# Designing a minibinder against TnpV

On one helix of the bacterial protein TnpV sits a phenylalanine, its flat, oily ring surrounded by methionines and the long side chains of lysine and arginine. That ring was our landmark as we followed a 74-residue minibinder through a series of substitutions. Every structure and verdict here came from computation, and nothing said about binding was measured at the bench.

The target sequence: METLAISYHEGEDGMLYPDIKAAEQTETGTLGKFGIMAREYLEENYPQRYRSLVRFGNLYPKLKEVEEEANRMLDSLMEKYLEKHRPENPNSTMEMFRIRKQGMMEAEEIIRHDLINQFH

The starting binder: HRPLTPRERLARLLARMPRRIRRQMAQDMAARLRANGFDPSPDFGDGTIGFSALVLLSDDVLNEYAARAEEAAQ

Predicted starting complex, target first:
Amino acid sequence: METLAISYHEGEDGMLYPDIKAAEQTETGTLGKFGIMAREYLEENYPQRYRSLVRFGNLYPKLKEVEEEANRMLDSLMEKYLEKHRPENPNSTMEMFRIRKQGMMEAEEIIRHDLINQFH
Amino acid sequence: HRPLTPRERLARLLARMPRRIRRQMAQDMAARLRANGFDPSPDFGDGTIGFSALVLLSDDVLNEYAARAEEAAQ
């Protein structure tokens, strides 16, 4: 481990995380959860392809494409979910939040399986 | 070519903002989500905004954040 070349920051959970530097940090500063998931999946399962995308400067554009598709899927899946799962009290913000939370969790599993884990 | 949803519009708007504004909005949205029992830490850490958790907020709330972000950028 090259300890002197790596700086760390403390996360909200109190754990130390290495700072990400250089072009990757700059280019991925706007990625959300799905873009990060796609990067982790690619790096872990297709390391040679990951390194090639980094080398040729195509990593962020590719991850952004996957993230955008994932978010389109999320919106579509949420729309279908909310249509089928109507609140008993439409004025209850707490009930609507719980319904939305369940729908988001189910949609994320579909997106992980059908999009993220098919990415390569 | 369909219109963007309020979530998509807010996400794109914040991605164009200076980091200071993004962090401020992310902290506000994260606090609202936590008050409703959802921990958004994977989406809102370190000033980076992953916007998937925004599906938990209504369109009216998302439009309000979009307006606040535009005003802050003036």

In the starting model, the binder's Leu33, Asn36, Phe38 and Leu56 gathered around that ring, the target's Phe97. The binder's Val55 lay against the target's Leu74, Met78 and Met104, and its Arg7 reached the target's Asn71 and Asp75. Each candidate was made from the best design so far, the parent, and compared with it.

## Leucine 56 to tyrosine

Changing leucine 56 to tyrosine, in the binder's third helix, left the candidate level with the parent in the prediction. The pose shifted, but tyrosine touched the same target residues as leucine: Phe97, Arg100, Lys101 and Met104. Apparently a ring could also cover this surface. We kept leucine.

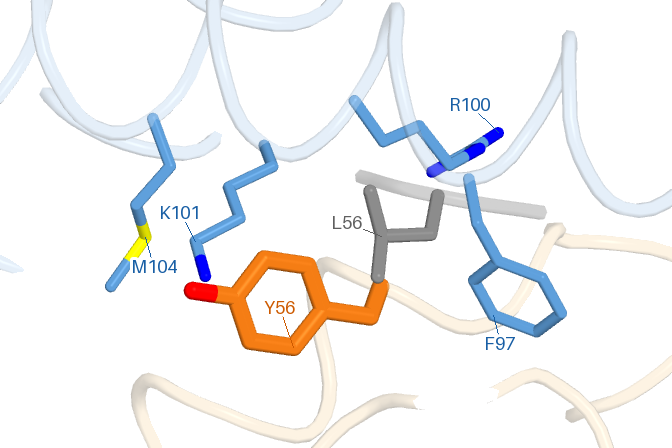
Leucine 56 to tyrosine, with the old side chain in gray, the new in orange, and the target's Phe97, Arg100, Lys101 and Met104 in blue. Dashes in these pictures mark polar contacts in a single prediction; only those that persist from model to model count as bonds in the text.

## Leucine 56 to glutamine

With leucine 56 to glutamine, the candidate came out far behind in the prediction. It could not be placed reliably on the target. Arginine and lysine have charged tips but greasy stems, so this patch was more hydrophobic than its residue names suggested, and a polar amide probably suited it poorly.

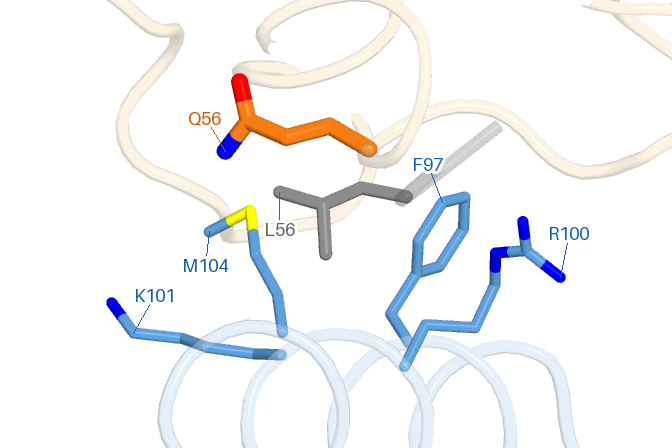
Leucine 56 to glutamine, beside the target's Phe97, Arg100, Lys101 and Met104.

## Phenylalanine 38 to arginine, phenylalanine 51 to valine

Together, phenylalanine 38 to arginine and phenylalanine 51 to valine came out behind in the prediction. No dependable pose emerged. The binder's Phe38, in a loop, had rested against the target's Phe97, Lys101 and Met104, while Phe51, in the third helix, had no consistent partner. A positive charge near Lys101 may have been unwelcome, but we could not separate the two substitutions.

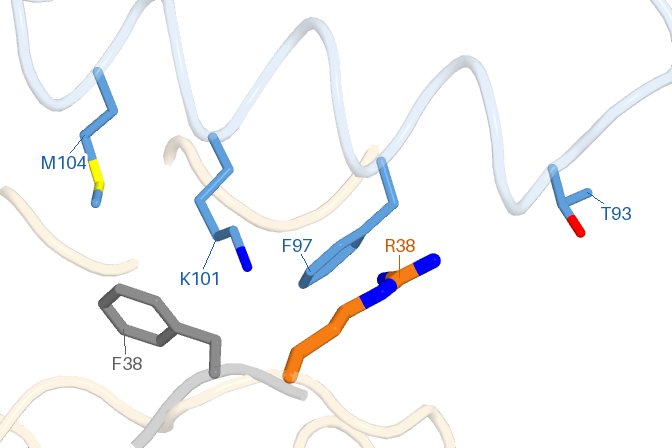
Phenylalanine 38 to arginine, laid onto the parent's pose, with the target's Thr93, Phe97, Lys101 and Met104.

## Leucine 56 to isoleucine

The prediction put leucine 56 to isoleucine behind the parent. Isoleucine still touched the target's Phe97 and Lys101, but lost Met104 and traded packing against Arg100 for a backbone hydrogen bond. Elsewhere, the binder's Phe38 left Met104 and its Asp43 left Lys33. Branching close to the backbone probably gave isoleucine the wrong reach, so the original design stayed.

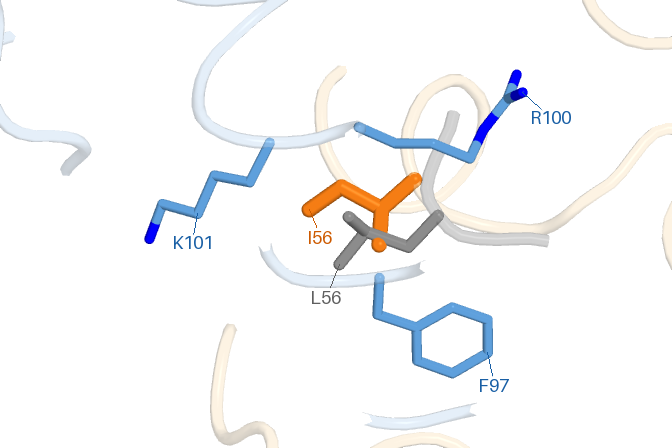
Leucine 56 to isoleucine, with the old binder laid onto the new pose, near the target's Phe97, Arg100 and Lys101.

## Methionine 17 to glutamine

Methionine 17 to glutamine came out ahead in the prediction and gave us a new parent. Neither side chain at this loop position had a steady hold on the target. As the pose moved, the binder's Phe51 met the target's Asn71, while Phe38 lost Lys101 and Asp43 lost Lys33. Those exchanges did not clearly explain the gain.

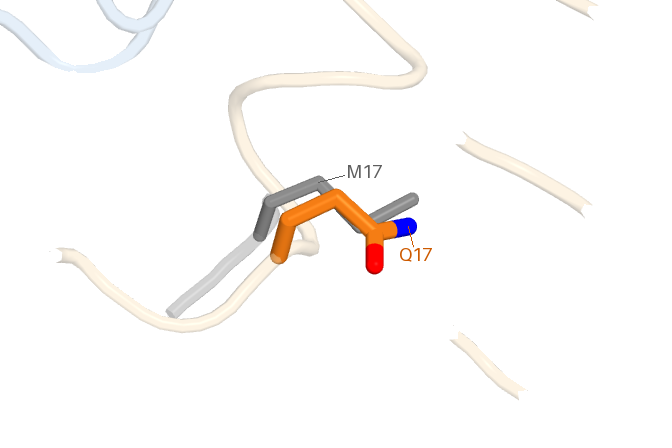
Methionine 17 to glutamine, with the old binder laid onto the new pose and no target residue close enough to draw.

## Arginine 7 to methionine

Changing arginine 7 to methionine, in the first helix, dropped the candidate far behind in the prediction. Arginine had formed a salt bridge with the target's Asp75 and hydrogen bonds to Asn71, including its backbone. Methionine offered length without charge or a donor group, and the docking became uncertain. We inferred that arginine served as a polar anchor, and kept it.

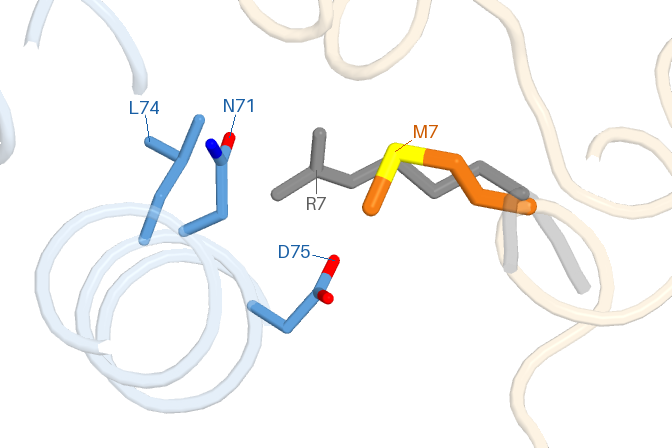
Arginine 7 to methionine, laid onto the parent's pose, with the target's Asn71, Leu74 and Asp75.

## Leucine 54 to methionine

Leucine 54 to methionine finished about even in the prediction. Neither residue at this third-helix position consistently engaged the target. The binder's Arg7 lost its packing against Asn71 and Leu56 lost Phe97, at no evident cost. The parent stayed.

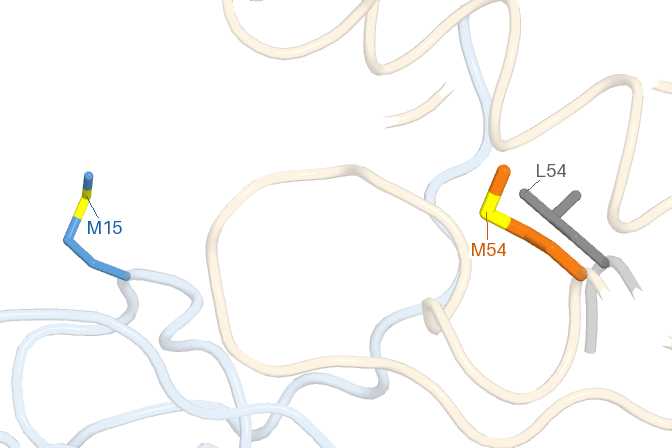
Leucine 54 to methionine, near the target's Met15.

## Alanine 15 to glycine, arginine 19 to lysine

Pairing alanine 15 to glycine with arginine 19 to lysine produced a tie in the prediction. In the first helix, glycine grazed the target's Leu4, where alanine had made no lasting contact. In the second, lysine failed to keep arginine's salt bridge to the target's Glu10, while the binder's Phe38 regained Lys101. That bridge was either dispensable or compensated for, and neither substitution was kept.

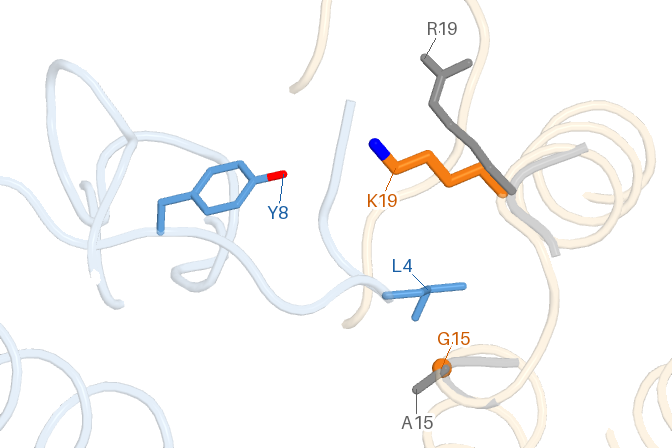
Alanine 15 to glycine and arginine 19 to lysine, with the old binder laid onto the new pose, near the target's Leu4 and Tyr8.

## Isoleucine 49 to valine, leucine 57 to phenylalanine

The candidate carrying isoleucine 49 to valine and leucine 57 to phenylalanine came out ahead in the prediction, and both loop substitutions went forward. Position 49 had no regular target contact before or after. Leu57 had only brushed the target's Arg100, whereas Phe57 made a backbone hydrogen bond with it, and the binder's Phe38 recovered Lys101. Because that bond involved backbone, it may have reflected the shifted pose. Neither substitution could take sole credit.

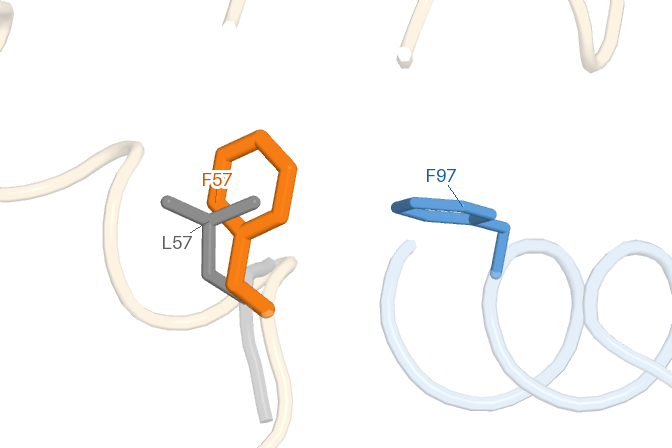
Leucine 57 to phenylalanine, beside the target's Phe97.

## Phenylalanine 38 to isoleucine

Phenylalanine 38 to isoleucine moved ahead in the prediction and became the parent. Isoleucine retained the target's Phe97 and Lys101 and added Arg98. The binder's Asn36 now leaned against the target's Met94, although Leu56 lost Phe97. A smaller, still hydrophobic side chain plausibly let this loop settle more snugly along the target helix.

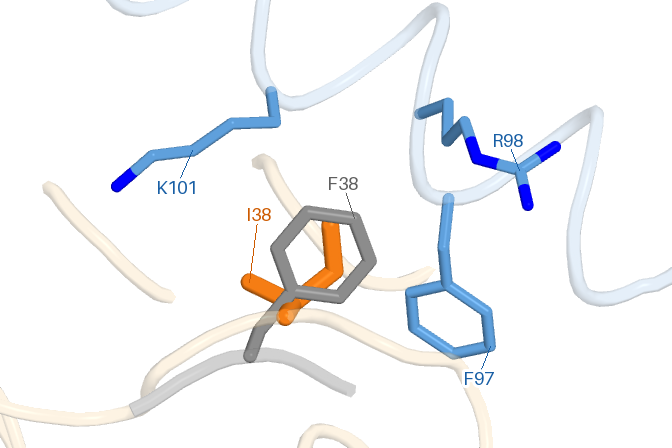
Phenylalanine 38 to isoleucine, with the target's Phe97, Arg98 and Lys101.

## Asparagine 36 to valine

With asparagine 36 to valine, in the second helix, the candidate fell behind in the prediction. In the current parent, asparagine lay against the target's Thr93, Met94 and Phe97, hydrogen bonding to Thr93 and the backbone of Met94. Valine kept only the packing with Met94 and Phe97, and the binder's Arg32 slipped off Phe97. The lost hydrogen bonds were the likely cost, and asparagine remained.

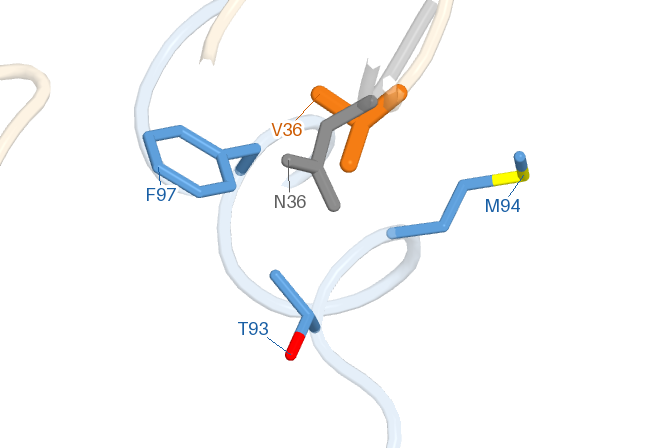
Asparagine 36 to valine, with the target's Thr93, Met94 and Phe97.

## Aspartate 43 to glutamate

Aspartate 43 to glutamate came out level in the prediction. This loop residue now formed a salt bridge with the target's Lys33, and the longer acid preserved it. A flexible lysine could presumably accommodate either length. We stayed with aspartate.

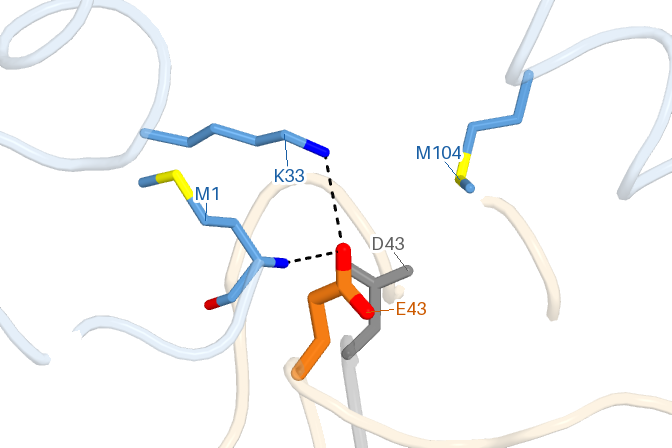
Aspartate 43 to glutamate, with the target's Met1, Lys33 and Met104.

## Aspartate 43 to glutamate, threonine 48 to valine

Combining aspartate 43 to glutamate with threonine 48 to valine also left the prediction essentially unchanged. The bridge to the target's Lys33 survived a shift in pose, and loop position 48 found no steady partner with either side chain. The parent was retained.

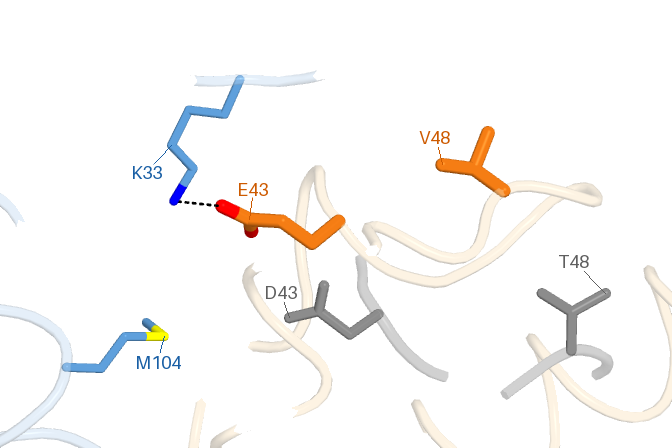
Aspartate 43 to glutamate and threonine 48 to valine, with the target's Lys33 and Met104.

## Valine 55 to methionine

The prediction placed valine 55 to methionine behind the parent. Both third-helix residues touched the target's Leu74, Met78 and Met104 and made a backbone hydrogen bond with Arg100. But the pose moved, taking the binder's Leu56 off Arg100 and bringing its Glu8 near the target's similarly charged Asp75. The longer side chain seemed to disturb the fit without finding new partners, so valine stayed.

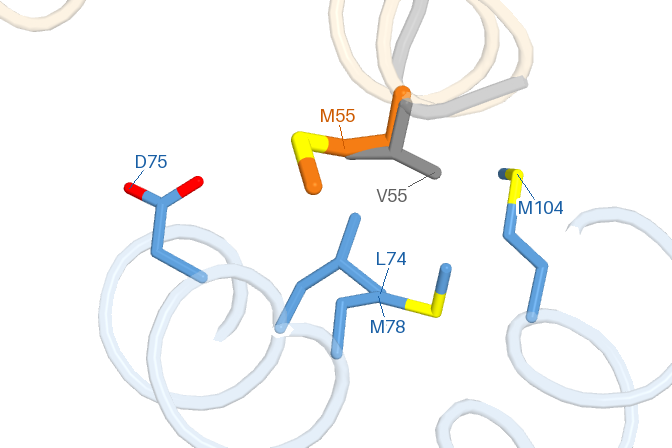
Valine 55 to methionine, with the target's Leu74, Asp75, Met78 and Met104.

## Asparagine 36 to leucine

Asparagine 36 to leucine came out far behind in the prediction. Like valine, leucine touched the target's Met94 and Phe97 but gave up Thr93 and the hydrogen bonds. The binder's Arg32 again lost Phe97, and this time Phe57 also lost its backbone bond with Arg100. That wider disruption may have explained the larger setback.

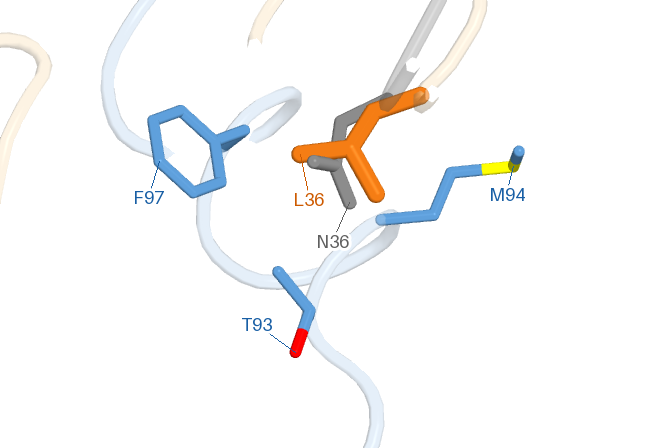
Asparagine 36 to leucine, with the target's Thr93, Met94 and Phe97.

## Arginine 20 to serine, asparagine 63 to aspartate

Arginine 20 to serine and asparagine 63 to aspartate together kept pace with the parent in the prediction. These positions, in the second and fourth helices, had no persistent target contacts in either design. The binder's Arg7 regained its packing against Asn71, with no clear benefit, and the pair was set aside.

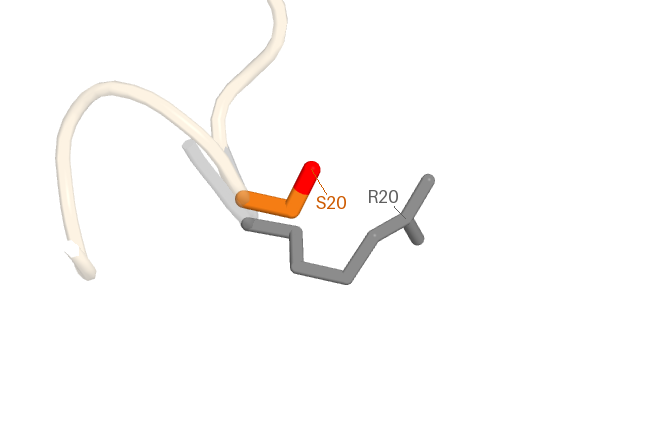
Arginine 20 to serine, with no target residue close enough to draw.

## Asparagine 36 to threonine

Changing asparagine 36 to threonine put the candidate behind in the prediction. Despite its hydroxyl, threonine behaved like valine, touching the target's Met94 and Phe97 without hydrogen bonding, while the binder's Arg32 lost Phe97. Polarity alone seemed insufficient: this spot probably called for the reach and geometry of asparagine's amide.

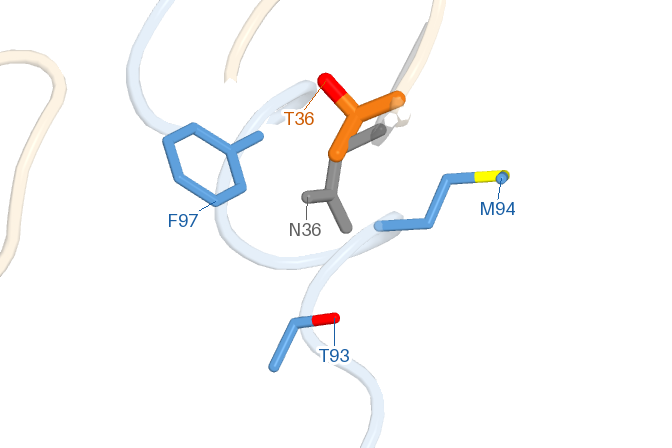
Asparagine 36 to threonine, with the target's Thr93, Met94 and Phe97.

## Isoleucine 38 to tyrosine

Isoleucine 38 to tyrosine landed far behind in the prediction. Tyrosine kept the target's Phe97 but exchanged Arg98 and Lys101 for Met104. The binder's Asn36 no longer nestled against Thr93 and Met94, and its Glu8 approached the target's Asp75. As with phenylalanine here, a bulky ring appeared to seat the loop less well than isoleucine, which we kept.

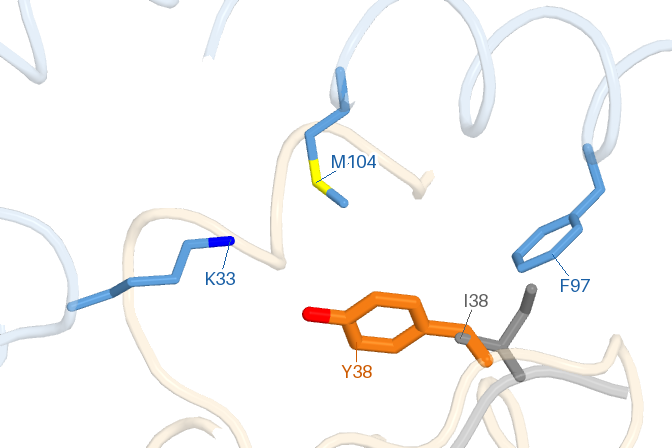
Isoleucine 38 to tyrosine, with the old binder laid onto the new pose, near the target's Lys33, Phe97 and Met104.

## Serine 52 to isoleucine

With serine 52 to isoleucine, in the third helix, the candidate came out far behind in the prediction. Serine had touched only the target's Phe34, while isoleucine also reached Lys33, Leu74 and Met104. The binder's Arg2 came near the target's Arg72, another positive charge. Crowding or repulsion may have contributed, although the contacts did not settle the cause. Touching more of the target had not helped, and serine stayed.

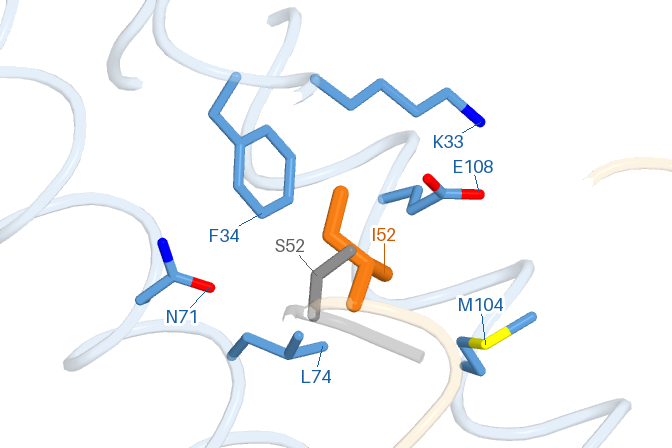
Serine 52 to isoleucine, with the target's Lys33, Phe34, Asn71, Leu74, Met104 and Glu108.

## The resulting design

The best design carried methionine 17 to glutamine, phenylalanine 38 to isoleucine, isoleucine 49 to valine and leucine 57 to phenylalanine. It came out far ahead of the starting binder in the prediction, with a confidently modelled interface.

Its sequence: HRPLTPRERLARLLARQPRRIRRQMAQDMAARLRANGIDPSPDFGDGTVGFSALVLFSDDVLNEYAARAEEAAQ

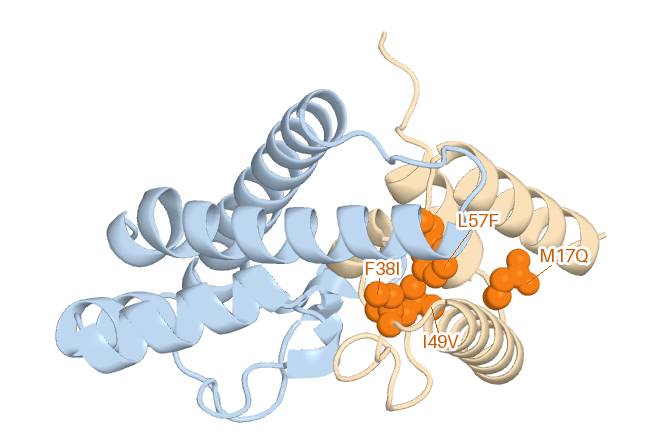
The whole final complex, with the target in pale blue, the binder in pale orange, and side chains that differ from the start as orange spheres.

## What the predictions favored for TnpV

The predictions favored a closely fitted hydrophobic surface around the target's Phe97, supplied by the binder's Leu33, Ile38 and Phe57 together with Arg32 and Asn36. At binder position 38, compact isoleucine did better than either aromatic ring. Position 56, against the target's Arg100, Lys101 and Met104, accepted leucine or tyrosine, but fared worse with isoleucine and much worse with glutamine. Smaller residues were preferred nearby: valine at 55 against the target's Leu74, Met78 and Met104, and serine at 52 against Phe34.

Around that surface, the predictions favored specific polar partners: the binder's Arg7 for the target's Asn71 and Asp75, and its Asn36 for Thr93 and the backbone of Met94. Either acid at binder position 43 served the target's Lys33.

The things to avoid, by these predictions, were removing the polar groups of Arg7 or Asn36, putting a polar amide at 56, and adding bulk at 38, 52 or 55. Poses that brought like charges together, such as the binder's Glu8 and the target's Asp75, also accompanied several setbacks.